Reshaping a nanobody against a VRR-NUC domain

The surface this nanobody covers is a stretch of strand and two flanking helices on a VRR-NUC domain-containing protein, where aromatic and aliphatic side chains lie among charged ones. All structures and outcomes here come from computation, not experiment.

Target: MAAEKNFENRVKAYLKSKGVWYIKYWGGARFTKSGIPDLLACVNGKFVAIELKAPNGKPSELQLYTIEQIKKAGGKAFVLYPKDFNKFKEWMEHEM

Starting nanobody: QVQLQESGGGLVQAGGSLRLSCAASGSIRPINPFGWYRQAPGKEREFVAGINHVDLTEYADSVKGRFTISRDNAKNTVYLQMNSLKPEDTAVYYCAVLRPSVSISVDYSESNALYWGQGTQVTVSS

Structure prediction before any mutation:
């Protein structure tokens, strides 16, 4: 989806500009774990997982479960919509 | 089923500080945000401060710079540190658990509050 990819590129550019280590998780293959957020990052020593969505996108039940499990394990995980990009940058400034 | 118990209210002189606590028990999900609200006599309840599951905070303009919301990751407990208190901060303060949200932002409207505590009185004398 072009809108989601454009948003993904903006988030990646921001992370690169701040020197944040991250990978894009390529799931969906037979032996990969399902429901993993799109971007997995290390922010000031913390595991941060970001599920990117187009404005009308909804997370799956498996994605919701994964976000909750990451939180339970001490990590940070959330869904990020384009409208919240400025709040995301504010949050990152606090976490770095 | 969620139960919320506020504590830490009381009488304080203007310029003073109080720390409110909200202990939550029951079926709370990791992605439930928390909010503090207050109701002064003769007024509608208003939002004060909120914290989401990744500790992003929001504040009403009237308390920014004076109040700080925080949480203890291990205890399901949310705090409101209230500094530089003014007589207009006098109110019953309520803790609430909001509908689960996985977005980094939260709508703290009362229509999204699922469970409320019974409230704790804060009185600031001049």
């Amino acid at each position: 989806m072009a809108a989601e990819k454009n948003f993904e590129n903006r988030v990646k550019a921001y992370l690169k500009s701040k020197g944040v280590w991250y990978i894009k998780y390529w799931g969906g293959a037979r032996f990969t774990k399902s429901g993993i957020p799109d971007l997995l990052a290390c922010v000031n020593g913390k595991f941060v997982a970001i599920e990117l969505k187009a404005p009308n996108g909804k997370p799956s039940e498996l994605q919701l479960y994964t976000i909750e499990q990451i939180k339970k394990a001490g990590g940070k995980a959330f869904v990020l919509y384009p409208k919240d990009f400025n709040k995301f940058k504010e949050w990152m400034e606090h976490e770095m | 089923q969620v139960q919320l118990q506020e504590s830490g209210g009381g009488l304080v002189q203007a310029g003073g500080s109080l720390r409110l606590s909200c202990a939550a028990s029951g079926s709370i999900r990791p992605i439930n945000p928390f909010g503090w609200y207050r109701q002064a006599p003769g007024k509608e309840r208003e939002f004060v401060a909120g914290i989401n599951h990744v500790d992003l905070t929001e504040y009403a303009d009237s308390v920014k710079g004076r109040f700080t919301i925080s949480r203890d990751n291990a205890k399901n407990t949310v705090y409101l540190q209230m500094n530089s208190l003014k007589p207009e901060d006098t109110a019953v303060y309520y803790c609430a658990v909001l509908r689960p949200s996985v977005s980094i932002s939260v709508d703290y409207s009362e229509s999204n509050a699922l469970y409320w505590g019974q409230g704790t009185q804060v009185t600031v004398s001049s």

Numbering runs sequentially along each chain, without an antibody scheme. Each mutant is built on, and compared with, the current lead, initially the starting nanobody. Changed residues always belong to the binder.

1. CDR3's Ser103 touches the target's Tyr81 and hydrogen-bonds to Asp84, while Ser105 bonds to Lys83 and Asp84. Should we worry about glycine in place of Ser103 and leucine in place of Ser105? Prediction: yes, binding worsens sharply. The mutant finds no reliable placement on the target, perhaps because both hydrogen-bonding hydroxyls are gone.

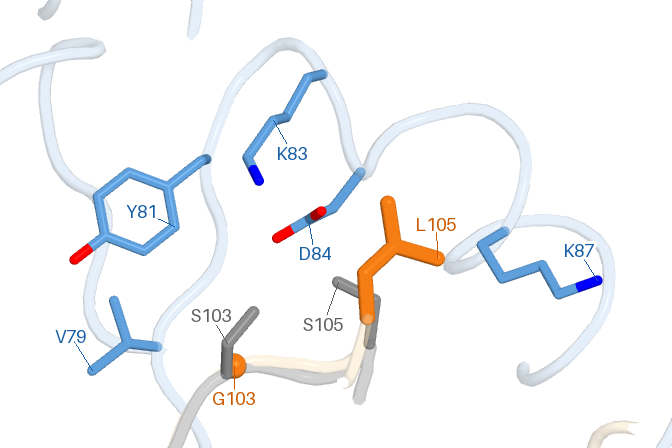
Gly103 and Leu105 near the target's Tyr81, Lys83 and Asp84, with old side chains gray, new ones orange and target residues blue. These views use one predicted model apiece and draw its polar contacts as dashes; the description keeps to bonds found in a majority of the models.

2. CDR3's Ile104 nestles against the target's Phe78, Phe88 and Trp91. Keep or drop a mutant with histidine in place of Ile104 and methionine in place of Ser105, the partner of Asp84? Prediction: drop it; binding suffers badly. No convincing complex emerges. Polar histidine may suit this greasy pocket poorly, and methionine cannot replace serine's hydrogen bonds.

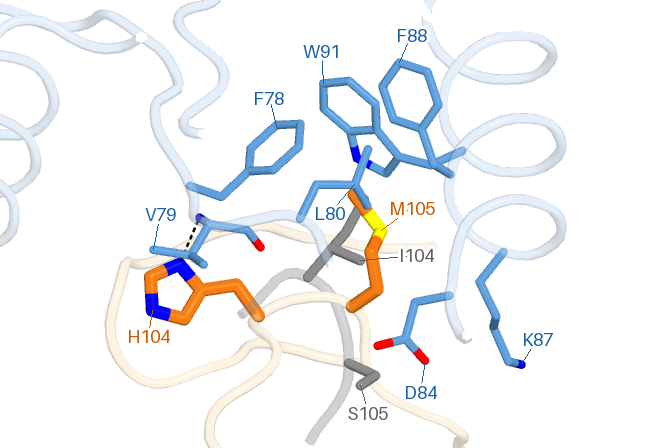
His104 and Met105 near the target's Phe78, Asp84, Phe88 and Trp91.

3. CDR2's Val54 rests on the target's Lys76, Phe78 and Trp91, and CDR3's Val102 on Leu64, Ile67 and Val79. Say we put glutamine in place of Val54 and methionine in place of Val102: gain, loss or no difference? Prediction: a large loss. The binding mode becomes uncertain. Both sites may prefer compact side chains to long, flexible ones.

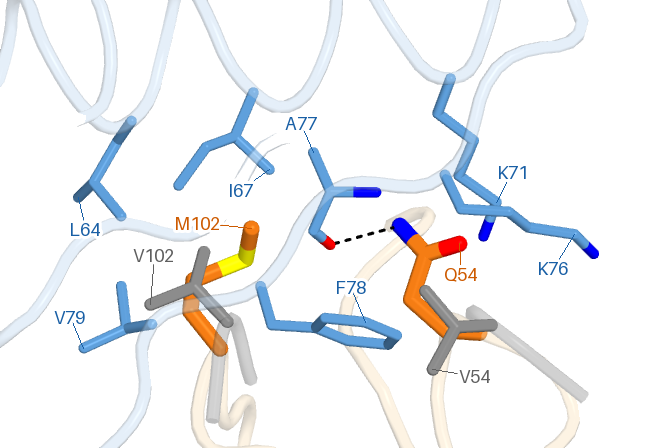
Gln54 and Met102 near the target's Leu64, Ile67, Phe78 and Val79.

4. CDR1's Arg29 forms a salt bridge with the target's Glu68, and Ile104 occupies the aromatic pocket. What verdict for isoleucine in place of Arg29 and glutamate in place of Ile104? Prediction: strongly unfavourable. No dependable arrangement is found. Removing a charge pair and pushing a carboxylate among aromatic rings could each be costly.

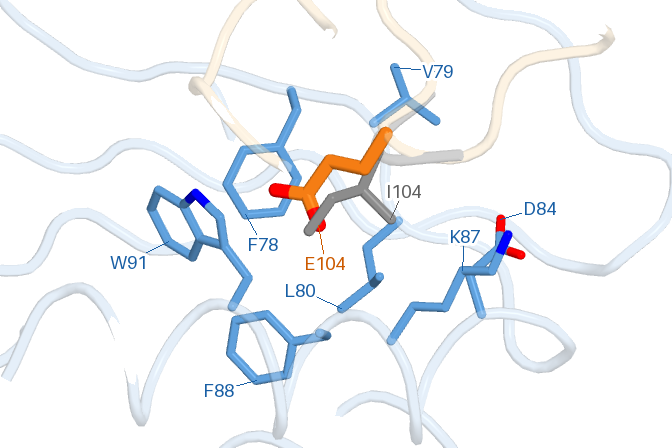
Glu104, overlaid on the earlier design's pose, near the target's Phe78, Phe88 and Trp91.

5. In CDR2, Leu56 leans on the target's Trp91 and Glu58 pairs with Lys87. Would tyrosine in place of Leu56 and aspartate in place of Glu58 make a better binder? Prediction: yes, a better one. Tyr56 spreads across Lys87, Glu90 and Trp91 and hydrogen-bonds to Glu90, while the shorter Asp58 only grazes Lys87. The broader contact may outweigh that loss and CDR3's lost hydrogen bonds, Ser103 to Asp84 and Ile104 to Val79. This mutant becomes the current lead.

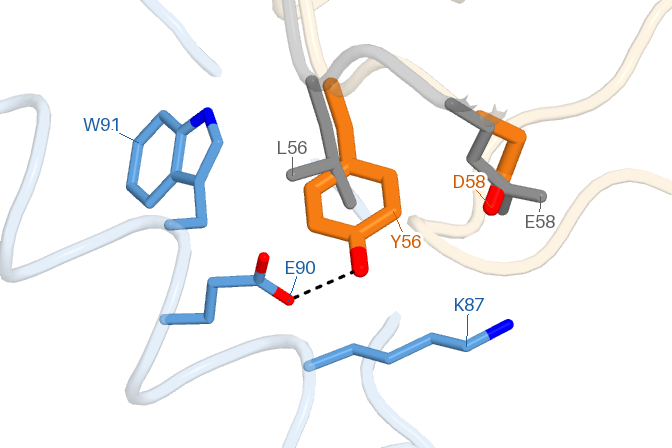
Tyr56 and Asp58 beside the target's Lys87, Glu90 and Trp91.

6. CDR1's Pro30 lies against the target's Glu68, Lys71 and Lys72, and Val102 against Leu64, Ile67 and Val79. Would aspartate in place of Pro30 and glutamate in place of Val102 hurt the grip? Prediction: yes, considerably. Asp30 leaves Glu68 without forming a salt bridge to either lysine, and Glu102 trades Ile67 for Pro59. A charge on that hydrophobic patch is a plausible cost.

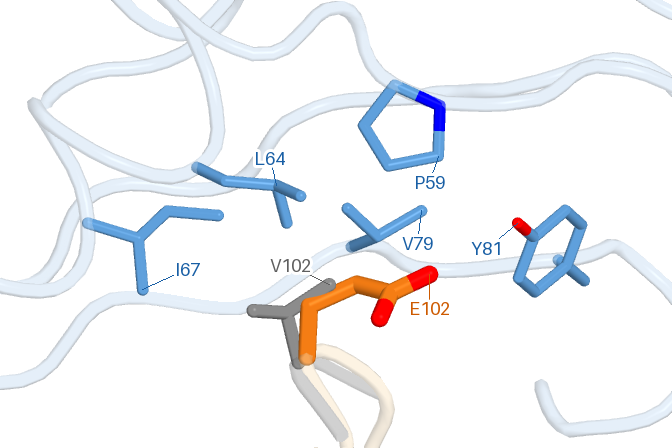
Glu102 near the target's Pro59, Leu64, Ile67 and Val79.

7. Val54 sits on the target's Phe78 and Trp91, and Tyr56 bonds to Glu90. Is there cause for concern with alanine in place of Val54 and tryptophan in place of Tyr56? Prediction: yes, binding worsens. Ala54 retains only a backbone hydrogen bond, now to Lys76, and Trp56 loses Glu90. The binder's Asp55 also loses its salt bridge to Lys76. Alanine is probably too small to cover the rings.

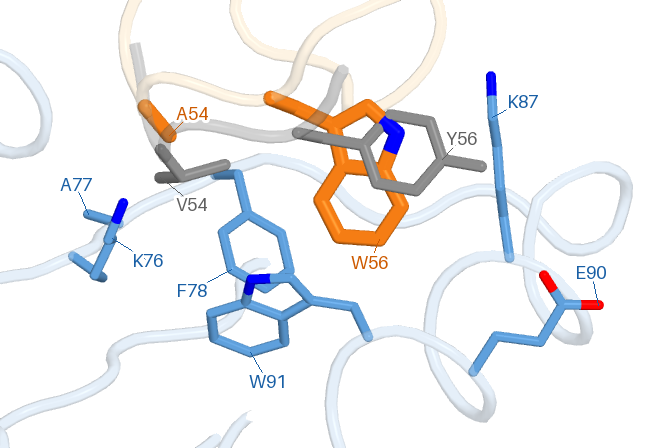
Ala54 and Trp56 near the target's Lys76, Phe78, Glu90 and Trp91.

8. Val54 also touches the target's Lys76, while Ser105 bonds to Lys83 and Asp84. Would you keep leucine in place of Val54 with aspartate in place of Ser105? Prediction: drop it; binding suffers. Leu54 holds the aromatic rings, but both it and Asp55 lose Lys76. Asp105 gains salt bridges to Lys83 and Lys87 yet sits close to Asp84, where repulsion may offset them.

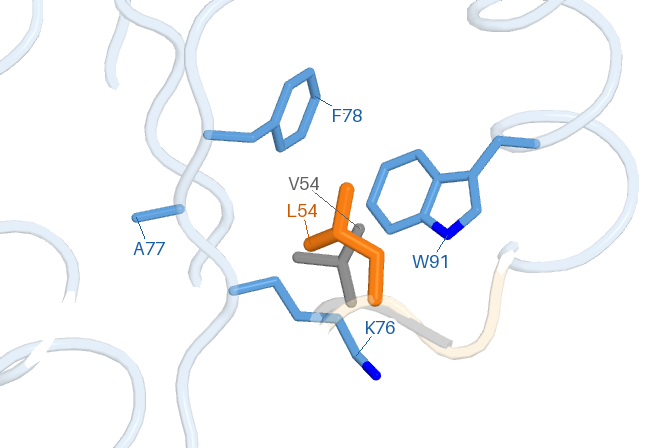
Leu54 beside the target's Lys76, Phe78 and Trp91.

9. Val54 and Tyr56 both contact the target's Trp91. Suppose we engineer histidine in place of Val54 and glycine in place of Tyr56: which way does binding move? Prediction: steeply down. The nanobody has no well-defined position. Histidine may fit valine's site badly, and glycine could loosen the loop.

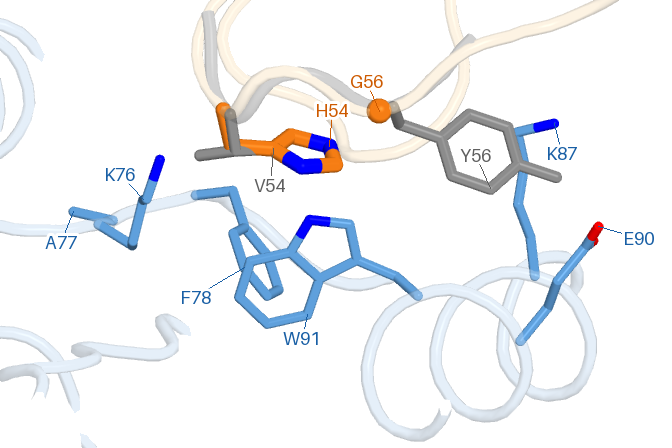
His54 and Gly56 near the target's Phe78, Glu90 and Trp91.

10. Arg29 pairs with the target's Glu68, and CDR2's His53 hydrogen-bonds to Lys71 and the backbone of Ala77. How should we judge tyrosine in place of both Arg29 and His53? Prediction: very unfavourable. No trustworthy complex forms. Tyrosine lacks arginine's charge and probably cannot reproduce histidine's bonding geometry.

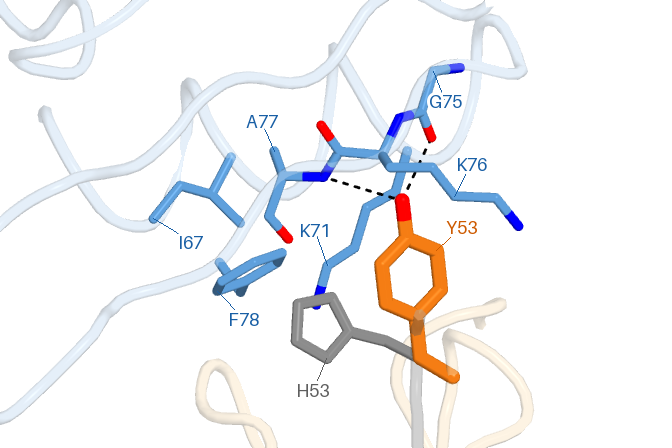
Tyr53 near the target's Lys71, Ala77 and Phe78.

11. Arg29 and Tyr56 hold the target's Glu68 and Glu90, respectively. Would ordering lysine in place of Arg29 with isoleucine in place of Tyr56 get us a better binder? Prediction: no, a much worse one. Lys29 scarcely reaches Glu68, Ile56 loses Glu90, and the Asp55 bridge to Lys76 disappears, despite some gains elsewhere. Positive charge alone may not substitute for arginine's reach.

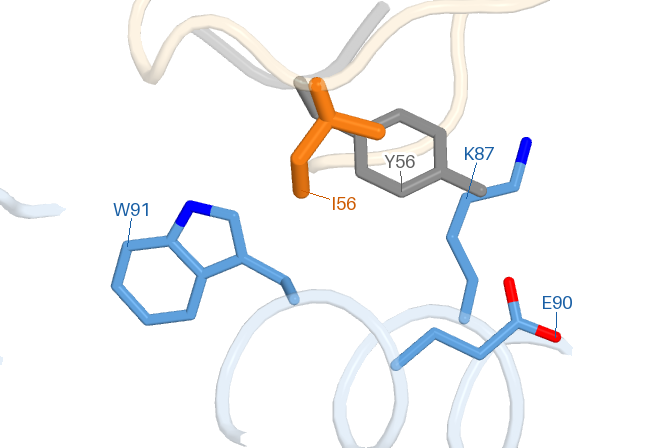
Ile56 beside the target's Lys87, Glu90 and Trp91.

12. Tyr56 covers the target's Lys87, Glu90 and Trp91, and Ile104 contacts Phe78, Lys87, Phe88 and Trp91. Would serine in place of Tyr56 and leucine in place of Ile104 weaken the hold? Prediction: no, they improve it. Ser56 makes little contact, but the binder's Thr57 gains a backbone hydrogen bond to Lys87 and Asp58 a salt bridge with it. Leu104 additionally reaches Leu80. Leucine may fill the pocket better while serine lets its neighbours approach. Both changes join the current lead.

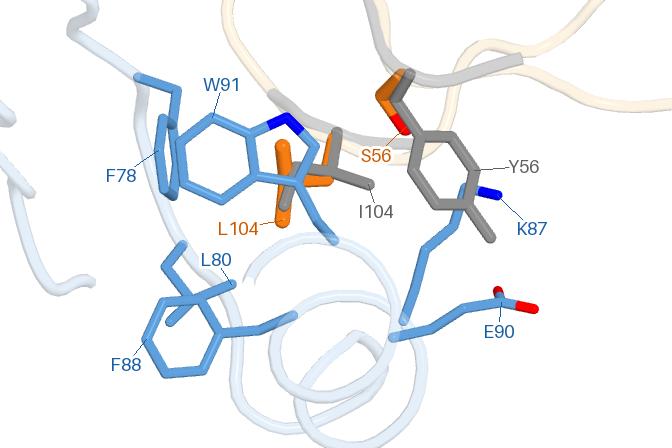
Ser56 and Leu104 near the target's Phe78, Leu80, Lys87 and Trp91.

13. Val102 touches the target's Leu64 and Ile67 and bonds backbone to backbone with Val79; Ser103 rests on Tyr81. Might proline in place of Val102 and aspartate in place of Ser103 wreck binding? Prediction: no, they should enhance it. Pro102 gives up Ile67 but keeps Leu64 and Val79, Asp103 stays on Tyr81, and Leu104 gains a backbone bond to Val79, though Ser105 stops bonding to Asp84. Proline may stiffen the loop in a shape suited to the strand. This is now the current lead.

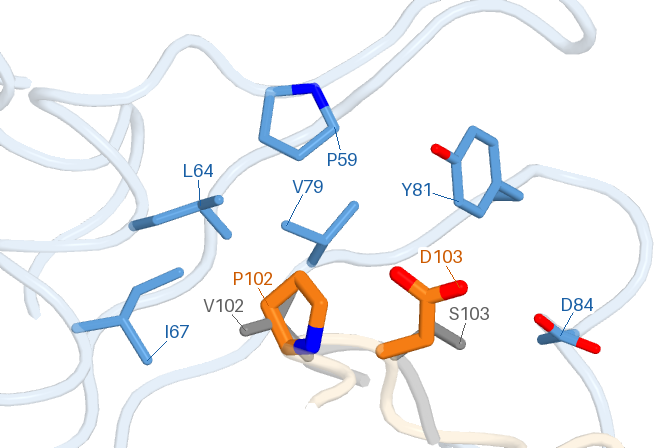
Pro102 and Asp103 near the target's Leu64, Val79 and Tyr81.

14. His53 bonds to the target's Lys71 and Ala77, and Asp103 touches Tyr81. Keep or discard valine in place of His53 with phenylalanine in place of Asp103? Prediction: discard it; binding declines. Val53 retains only the backbone bond to Lys71. Phe103 adds contact with Val79, but Leu104's backbone bond to Val79 and Thr57's to Lys87 vanish. The extra packing apparently cannot repay the lost hydrogen bonds.

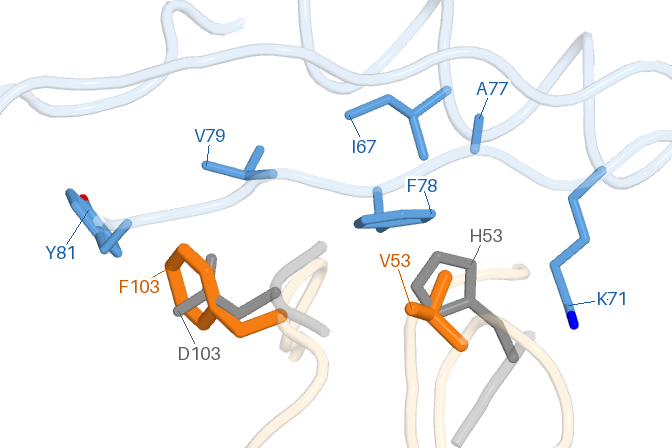
Val53 and Phe103 near the target's Lys71, Ala77, Val79 and Tyr81.

15. Pro30 meets the target's Glu68, Lys71 and Lys72, while Ser56 just brushes Lys87 and Trp91. Say we install valine in place of Pro30 and phenylalanine in place of Ser56: gain, loss or neither? Prediction: a heavy loss. Val30 keeps proline's partners and Phe56 settles against Lys87 and Trp91, but His53 loses Ala77 and Val54 loses Lys76 and Phe78. CDR2 may have shifted, although the contacts hardly explain so large a drop.

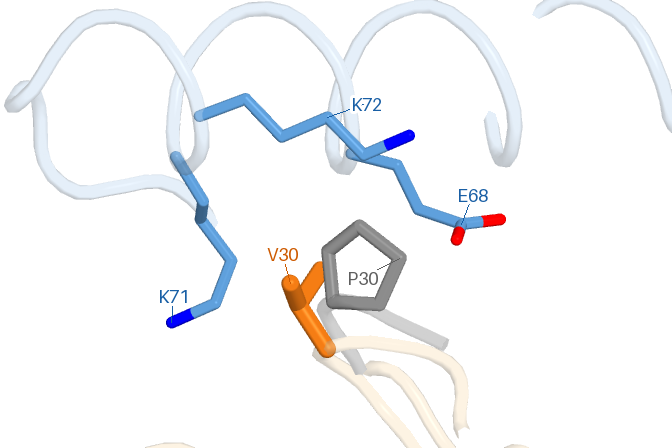
Val30 beside the target's Glu68, Lys71 and Lys72.

16. Ser56 skims the target's Lys87, which Asp58 holds in a salt bridge. What is the verdict on aspartate in place of Ser56 and asparagine in place of Asp58? Prediction: unfavourable; binding goes down. Asp56 takes over the bridge and touches Trp91, while Asn58 hydrogen-bonds to Lys87. The contacts offer no clear explanation, though the charge may be better placed at 58.

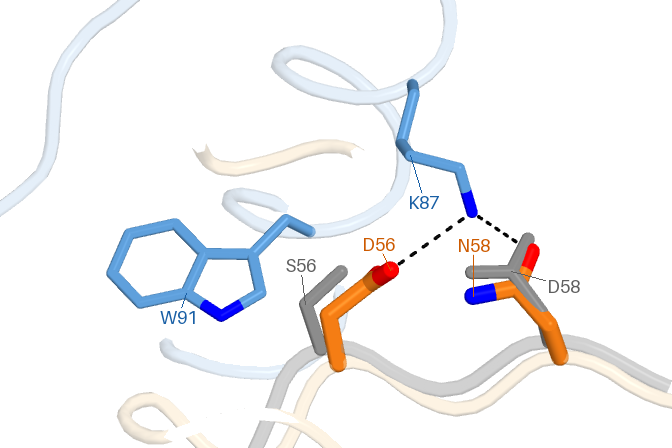
Asp56 and Asn58 beside the target's Lys87 and Trp91.

17. Leu104 fills the pocket lined by the target's Phe78, Leu80, Phe88 and Trp91, and Ser105 touches Asp84. Would phenylalanine in place of Leu104 and aspartate in place of Ser105 yield a better binder? Prediction: no, a far worse one. Phe104 keeps the same partners, Asp105 again bridges Lys83 and Lys87 beside the like-charged Asp84, and Asp103 loses Tyr81. Crowding, repulsion or both could be responsible.

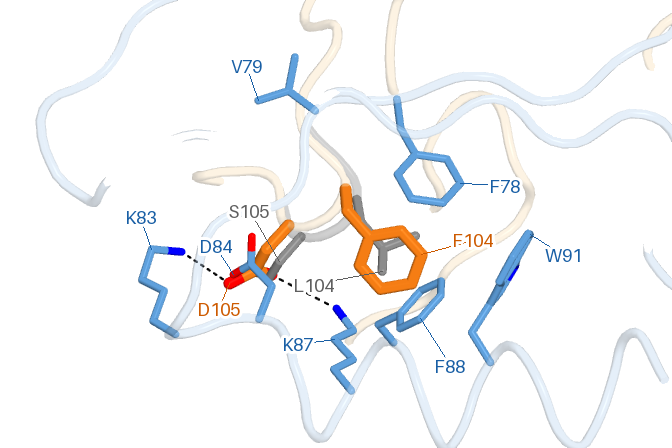
Phe104 and Asp105 near the target's Phe78, Lys83, Asp84, Lys87 and Trp91.

The best design is mutant 13, carrying Ser56, Asp58, Pro102, Asp103 and Leu104. It is predicted to bind far better than the starting nanobody, with a confidently modelled interface.

Final nanobody: QVQLQESGGGLVQAGGSLRLSCAASGSIRPINPFGWYRQAPGKEREFVAGINHVDSTDYADSVKGRFTISRDNAKNTVYLQMNSLKPEDTAVYYCAVLRPSPDLSVDYSESNALYWGQGTQVTVSS

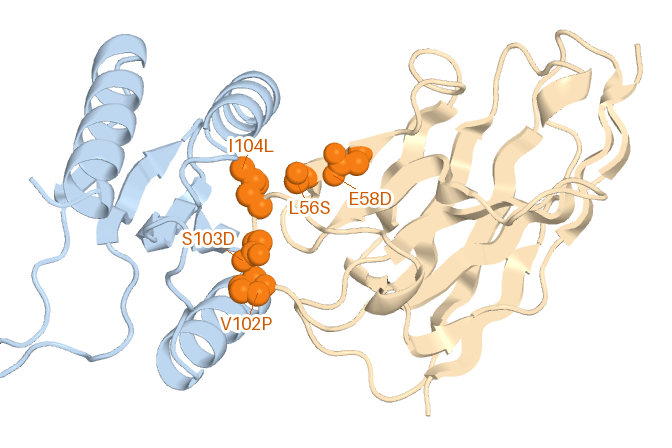
The whole final complex, with the target pale blue, the binder pale orange and side chains that differ from the start as orange spheres.

What does this target want? Every change came paired with another, so individual preferences remain inferences. At the core, the predictions favor mid-sized aliphatic side chains from the binder: leucine at 104 in the pocket of the target's Phe78, Leu80, Phe88 and Trp91, and valine at 54 against Phe78 and Trp91. A compact residue at 102, here proline beside Asp103, accompanies backbone pairing with the target's Val79.

Around that core, they favor keeping the binder's Pro30 and His53, and placing charges opposite their partners: Arg29 to the target's Glu68, Asp55 to Lys76 and Asp58 to Lys87. Binder position 56 can carry serine or tyrosine, and 105 is best left as serine. They argue against polar or aromatic residues at 104, long side chains at 102, resizing Val54, and an acid at 105 beside the target's Asp84.